# Editing a nanobody against archaeal nascent polypeptide-associated complex protein

Target, the archaeal nascent polypeptide-associated complex protein (possibly a single domain): MFPGLGGMDPRKMKMMMRQLGIKSEDLAANSVIFELEGSRLVIENPQVTVIDMGGQKTYTVVGKAREEKTAGESGEAAESGTGEEGIPESDVEMVAGQAKVSAKKARKALEETGGDIAEAIEKLSGK

Starting nanobody: QVQLQESGGGLVQAGSSLRLACAATGSISLILFMGWYRQAPGKQRGMVAIINLVGTTDYADSVKGRFTISRDNAKNTVYLQMNSLKPEDTATYYCHALILQAINGRLEFVDYWGQGTQVTVSS

Predicted starting complex, target first:
Amino acid sequence: MFPGLGGMDPRKMKMMMRQLGIKSEDLAANSVIFELEGSRLVIENPQVTVIDMGGQKTYTVVGKAREEKTAGESGEAAESGTGEEGIPESDVEMVAGQAKVSAKKARKALEETGGDIAEAIEKLSGK
Amino acid sequence: QVQLQESGGGLVQAGSSLRLACAATGSISLILFMGWYRQAPGKQRGMVAIINLVGTTDYADSVKGRFTISRDNAKNTVYLQMNSLKPEDTATYYCHALILQAINGRLEFVDYWGQGTQVTVSS
């Protein structure tokens, strides 16, 4: 026997696994989601193999994960930066400059108008 | 690829102890089993001790009570503590692993063998 790859043929491998009480199956999953504190990892179209040994299941997942930040719905009223998801700082600066208000007021107006710069400026100008 | 590296063999007197280690390195998704086999000159390779993913062990009758297999999953390493060694334990000891491995994005079951380490027990 040479060191390295053992080279057990698939039939012998299956027989050995059966004799050792190892059950395996592929799990047809559309996605796998790991819920973390403040975020989650999403793996789409993963390859998942379930190993059942002695009644304990082990899930092995292969795939490319992407991280998603959990939306900040912490019970606070409209979040200063996240209530309208993705309000660009450049938009805040534009509104603040045009309406001659603080960045805080400009951001709040953008949140209240759903990100509409023109409407936010009108709101801050008293029209 | 996966490599199994054995260590801890040597020449000892009967009644002594040795501790073998086998470290698995490479592209490993999951180790289902690791274990030790031994082969003396002119004899067939035989199972000595195996340990599976959930910690269940099995031993050859000739070593029960004297040998203990254990694992450190963080290091992908298995150990064989060999106590009360006898001349009949003299053999080349080989590490064997059954591994679930990602190959080209697919999980495959593959087995591997180490190079072997010599254990010689003198009377």

The site is rich in methionine. It comprises the target's N-terminal tail (M1 to M8), a helical stretch (M13 to L20), the nearby I22 and S24, and a strand face running through Q47, T49, I51, M53, T58, T60 and V62. Numbering is sequential along each chain and follows no antibody scheme. All structures and outcomes here come from a model, so experiments might find otherwise.

## CDR2, CDR3 and the target's tail

Round 1. What does V54I, in CDR2, do to the starting binder?

Prediction: binding is improved. Valine touches target M53 and Q56, whereas isoleucine keeps only M53, and binder L107 picks up target T49. A larger hydrophobic side chain may suit the methionine, though the contacts offer no clear explanation. V54I enters the running best.

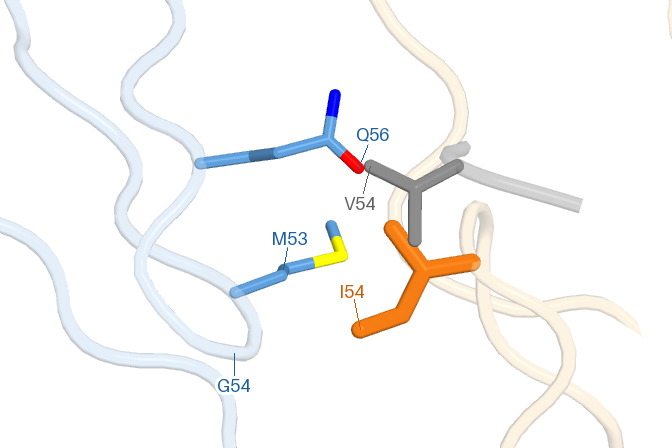
V54I near target M53, G54 and Q56, with the old side chain gray, the new one orange and target residues blue. Only one of the repeated predictions is pictured each time, with dashes for its possible hydrogen bonds; some don't hold up in repeat predictions, and the text doesn't count them.

Round 2. How does the binder fare with Y112D, in CDR3?

Prediction: affinity decreases. The tyrosine lies against target G4 and L5, while aspartate finds no lasting partner. A short, charged group is probably a poor substitute for a ring on this nonpolar stretch. Y112 stays.

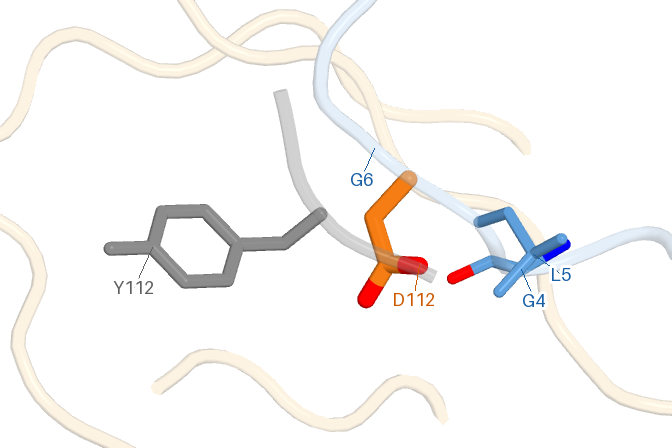
Y112D beside target G4, L5 and G6.

Round 3. What happens when I54E puts a charge into CDR2?

Prediction: binding is essentially unchanged. Glutamate rests on target M53 as isoleucine does, perhaps through its methylene groups, so this position need not be strictly hydrophobic. The running best keeps I54.

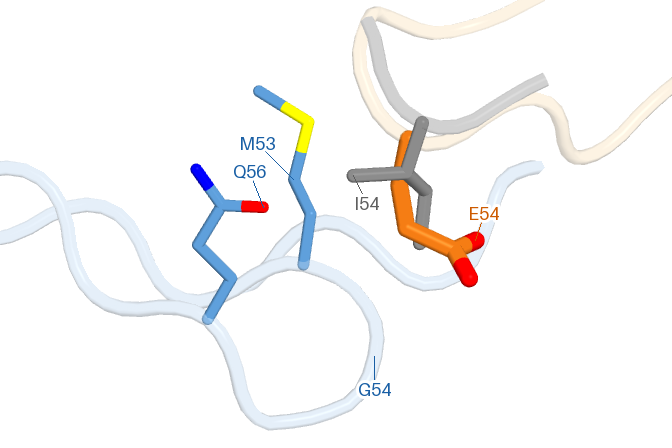
I54E near target M53, G54 and Q56.

Round 4. What comes of S29I+Y112T, in CDR1 and CDR3?

Prediction: the effect is negative. Binder residue 29 only grazes the strand face in either form. Threonine gives up the tyrosine's hold on target G4 and L5, and binder L30 leaves target I51 and T58. Losing the ring fits round 2, but S29I may share the blame. Neither edit is kept.

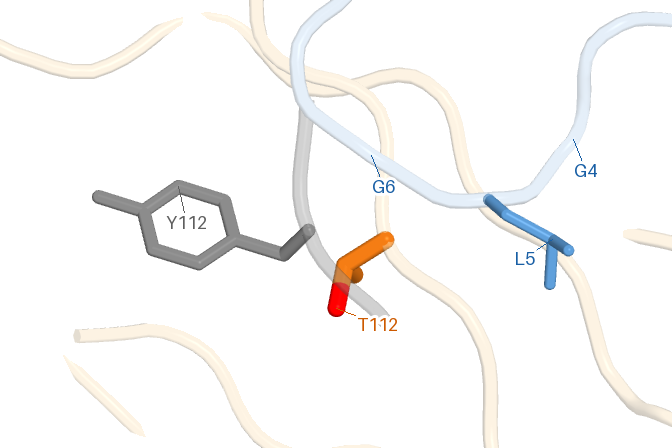
Y112T beside target G4, L5 and G6.

Round 5. Does I54L+L107M, in CDR2 and CDR3, help or hurt?

Prediction: the pair is harmful. Binder L107 covers target Q47, T49, T60 and V62 and makes a backbone hydrogen bond to Q47, whereas methionine retains only V62. Binder L54 touches target M53 and Q56. Branched leucine may fit the strand face better than flexible methionine, but the two edits cannot be separated here. Both are dropped.

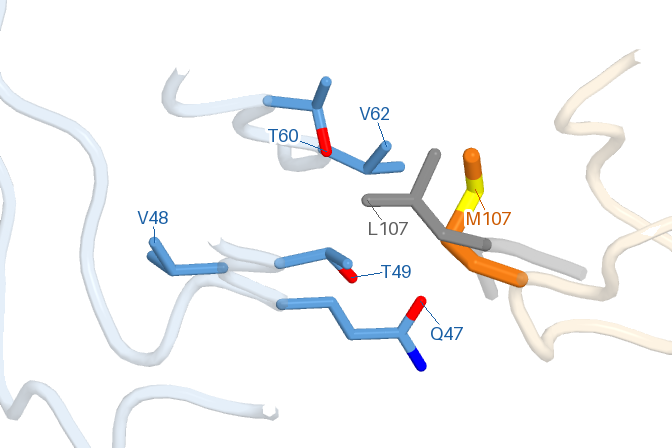
L107M over target Q47, V48, T49, T60 and V62.

Round 6. Where does L53V+Y112E, again in CDR2 and CDR3, leave the design?

Prediction: binding is greatly reduced. Valine still meets target M53, but glutamate has no stable contact. The backbone hydrogen bonds from binder D111 to target G6 and from binder W113 to target G4 also disappear. This suggests that the tail comes loose, although the share due to L53V is unknown. The running best stands.

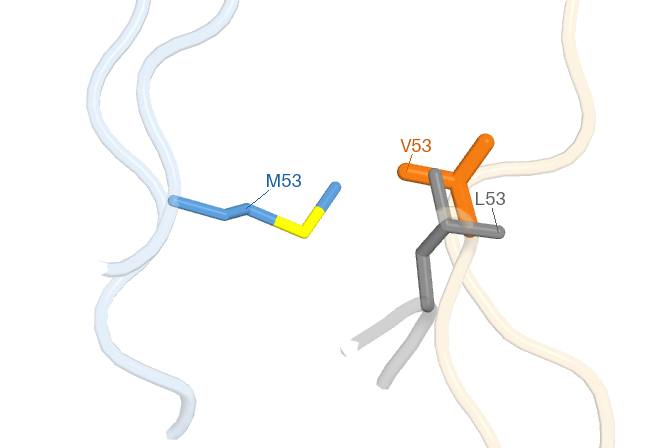
L53V against target M53.

## Around the helix

Round 7. Does D58N, which removes a charge from CDR2, matter?

Prediction: the edit is harmless, but brings no gain. Aspartate hydrogen-bonds to target Q19, while asparagine merely brushes Q19 and L20. That bond apparently contributes little, and binder D58 remains.

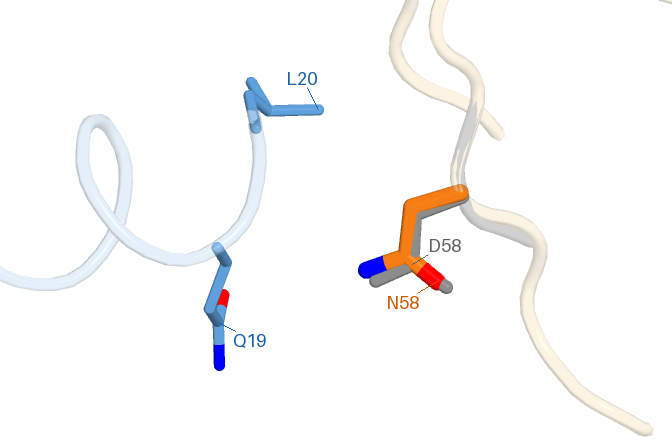
D58N beside target Q19 and L20.

Round 8. What follows from L32G+Y112K, in CDR1 and CDR3?

Prediction: the design is far less likely to bind. The model cannot place it with confidence, so there are no new contacts to read. Binder L32 normally sits against target I22, I51 and M53, and glycine has no side chain to fill that space. The tyrosine on the tail is gone too, so either loss could matter. Both edits are discarded.

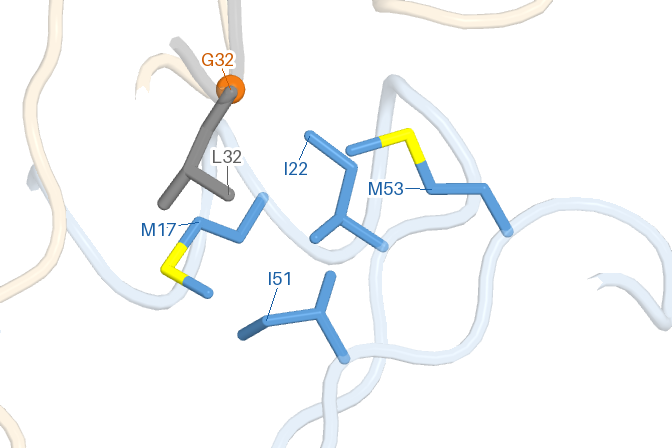
L32G, laid onto the earlier design's pose, among target M17, I22, I51 and M53.

Round 9. What is the effect of F33R alone, in CDR1?

Prediction: affinity decreases sharply. Phenylalanine lies on target M16 and L20, and arginine keeps only L20. Binder L30, I50 and L98 also lose hydrophobic contacts, with target I51, L20 and M17 respectively. A charged group probably fits badly on this greasy helix face. F33 stays.

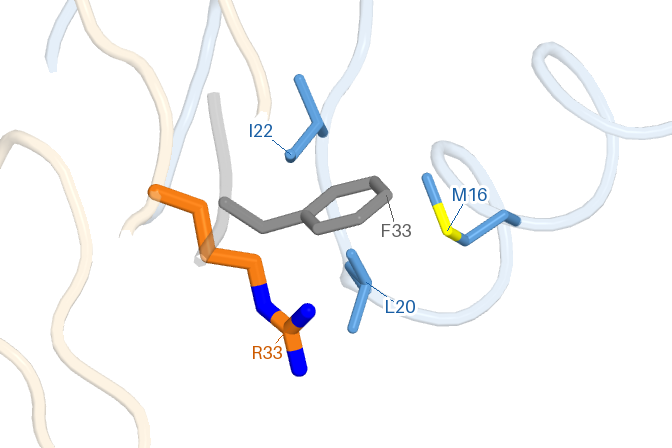
F33R near target M16, L20 and I22.

Round 10. How do two familiar CDR2 edits behave together, as I54L+D58N?

Prediction: binding is reduced. Leucine touches target M53 and adds Q56, asparagine loses the bond to target Q19, and binder L30 parts from target I51. Since D58N alone is neutral, suspicion falls on I54L, which also clouds the case against L107M in round 5. The local contacts do not explain why leucine should do worse. The pair is set aside.

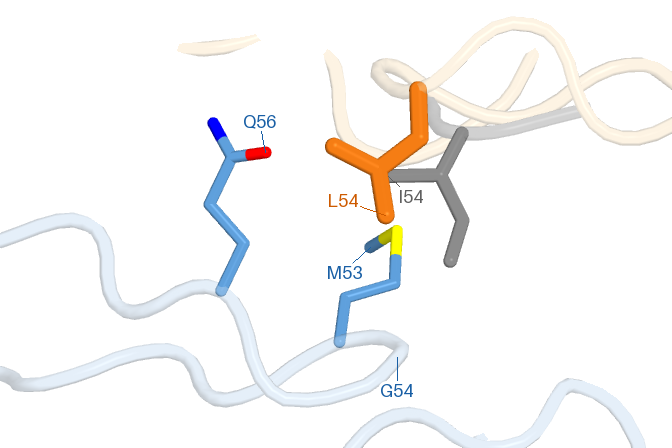
I54L near target M53, G54 and Q56.

Round 11. What does an added hydroxyl do in CDR3, with F109Y?

Prediction: affinity increases. Phenylalanine touches target M13, M17, S24 and I51. Tyrosine stays on M13 and I51 and hydrogen-bonds to S24, while binder F33 and N52 gain contact with target I22. The ring plausibly serves the hydrophobic patch while its hydroxyl satisfies the polar edge. F109Y joins V54I in the running best.

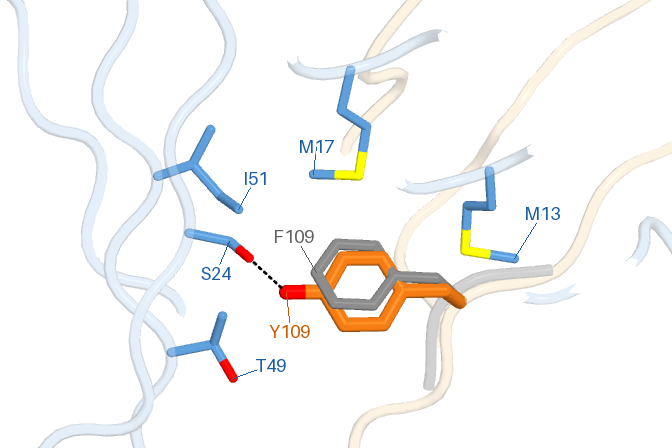
F109Y among target M13, M17, S24, T49 and I51.

## The rim of the interface

Round 12. What about L53R+I99L, in CDR2 and CDR3?

Prediction: the effect is positive. Arginine lies against target M53 as leucine did, presumably using its long aliphatic stem. Binder residue 99 has no persistent target contact before or after. The contacts do not account for the gain, and neither edit can claim it alone. Both are carried forward.

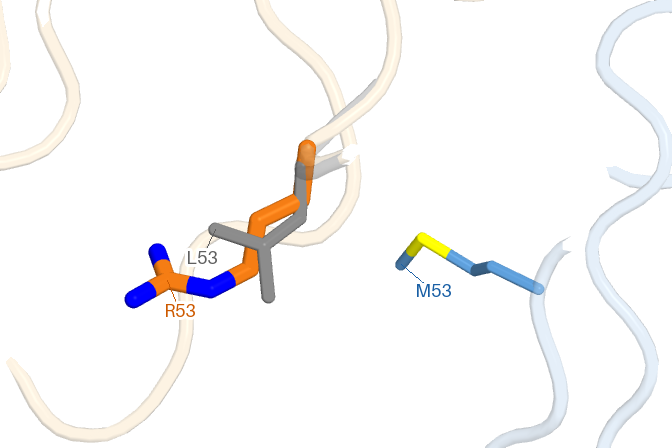
L53R against target M53.

Round 13. Does T57G+Q101E, in the same two loops, shift the balance?

Prediction: binding stays about the same. Binder residue 57 only skims target L20 in either form, and residue 101 never settles on the target. Binder N52 loses its contact with L20 at no evident cost. These positions seem peripheral, and the edits are not retained.

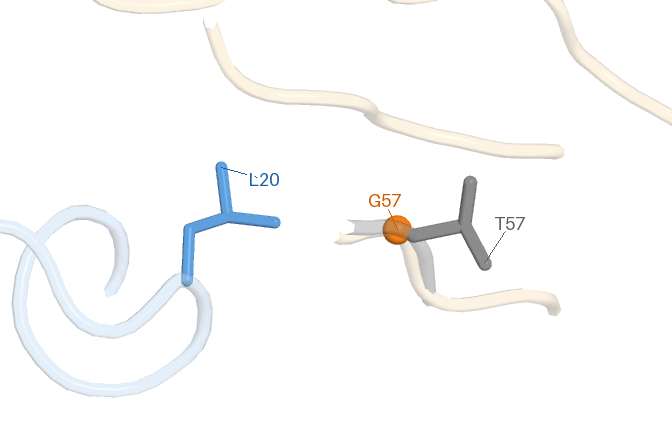
T57G near target L20.

Round 14. What happens when G105N gives a CDR3 glycine a side chain?

Prediction: the effect is neutral. Glycine makes only glancing contact with target Q47 and V62, while asparagine rests on V62. A polar amide probably gains little from touching valine. The running best keeps G105.

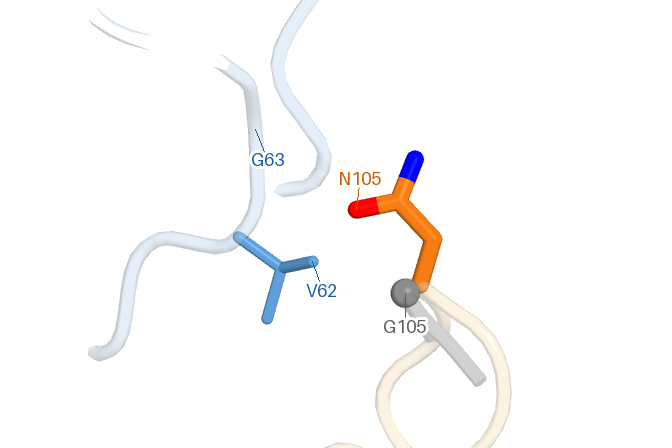
G105N beside target V62 and G63.

## CDR3 along the helix and tail

Round 15. How does D58N+Y109F, which restores the original ring, compare?

Prediction: binding is about unchanged. Phenylalanine loses the hydrogen bond to target S24, but keeps M13 and M17 and adds I51. This time asparagine preserves the bond to target Q19. The result tempers round 11, since the hydroxyl looks dispensable in this combination. Binder D58 and Y109 remain.

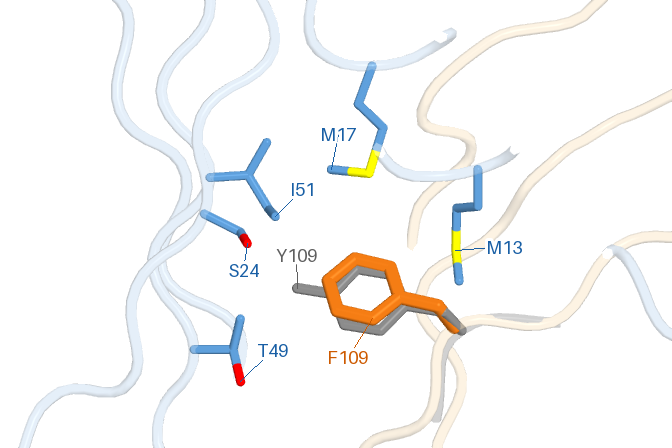
Y109F among target M13, M17, S24, T49 and I51.

Round 16. What does H96Y+D111Q, toward the two ends of CDR3, bring?

Prediction: the design is less likely to bind. Tyrosine makes fuller contact with target M8 than histidine does. Glutamine keeps a hydrogen bond to the M8 backbone, but loses those that binder D111 makes with the backbone of target G6 and G7. A short carboxylate may hold this glycine-rich stretch better, though H96Y could also contribute. Neither edit is adopted.

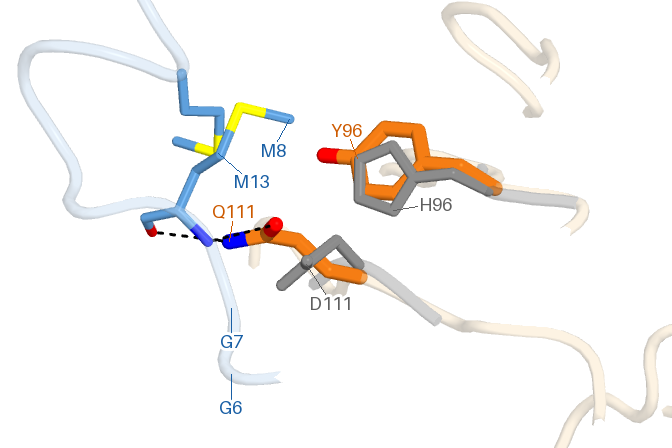
D111Q and H96Y near target G6, G7, M8 and M13.

## What the target asks of a binder

The best design overall is V54I+L53R+I99L+F109Y: QVQLQESGGGLVQAGSSLRLACAATGSISLILFMGWYRQAPGKQRGMVAIINRIGTTDYADSVKGRFTISRDNAKNTVYLQMNSLKPEDTATYYCHALLLQAINGRLEYVDYWGQGTQVTVSS

Its predicted binding is greatly improved over the start, and the modelled interface is moderately confident.

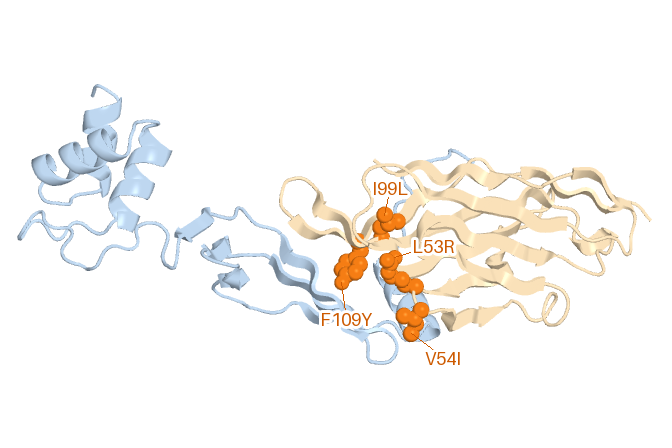
The whole final complex, with the target pale blue, the binder pale orange and the side chains that differ from the start as orange spheres.

The predictions favor a hydrophobic centre. Binder F33, I50 and L98 cover the helix, while L30, L32, L100 and L107 lie on the strand face. Binder position 109 suits an aromatic ring, with tyrosine able to reach target S24. Along the tail, the model favors Y112 against target G4 and L5, flanked by D111 and W113, which hydrogen-bond to the target's backbone.

Beside target M53, binder position 54 does well with isoleucine or glutamate, and position 53 accepts arginine, at least alongside I99L. Binder positions 57, 58, 101 and 105 appear tolerant of the edits tried.

The clearest things to avoid, by these predictions, are arginine at binder position 33 and giving up Y112 for a small or charged residue. L32G, I54L, L107M and D111Q also deserve caution, though each is seen only together with another edit.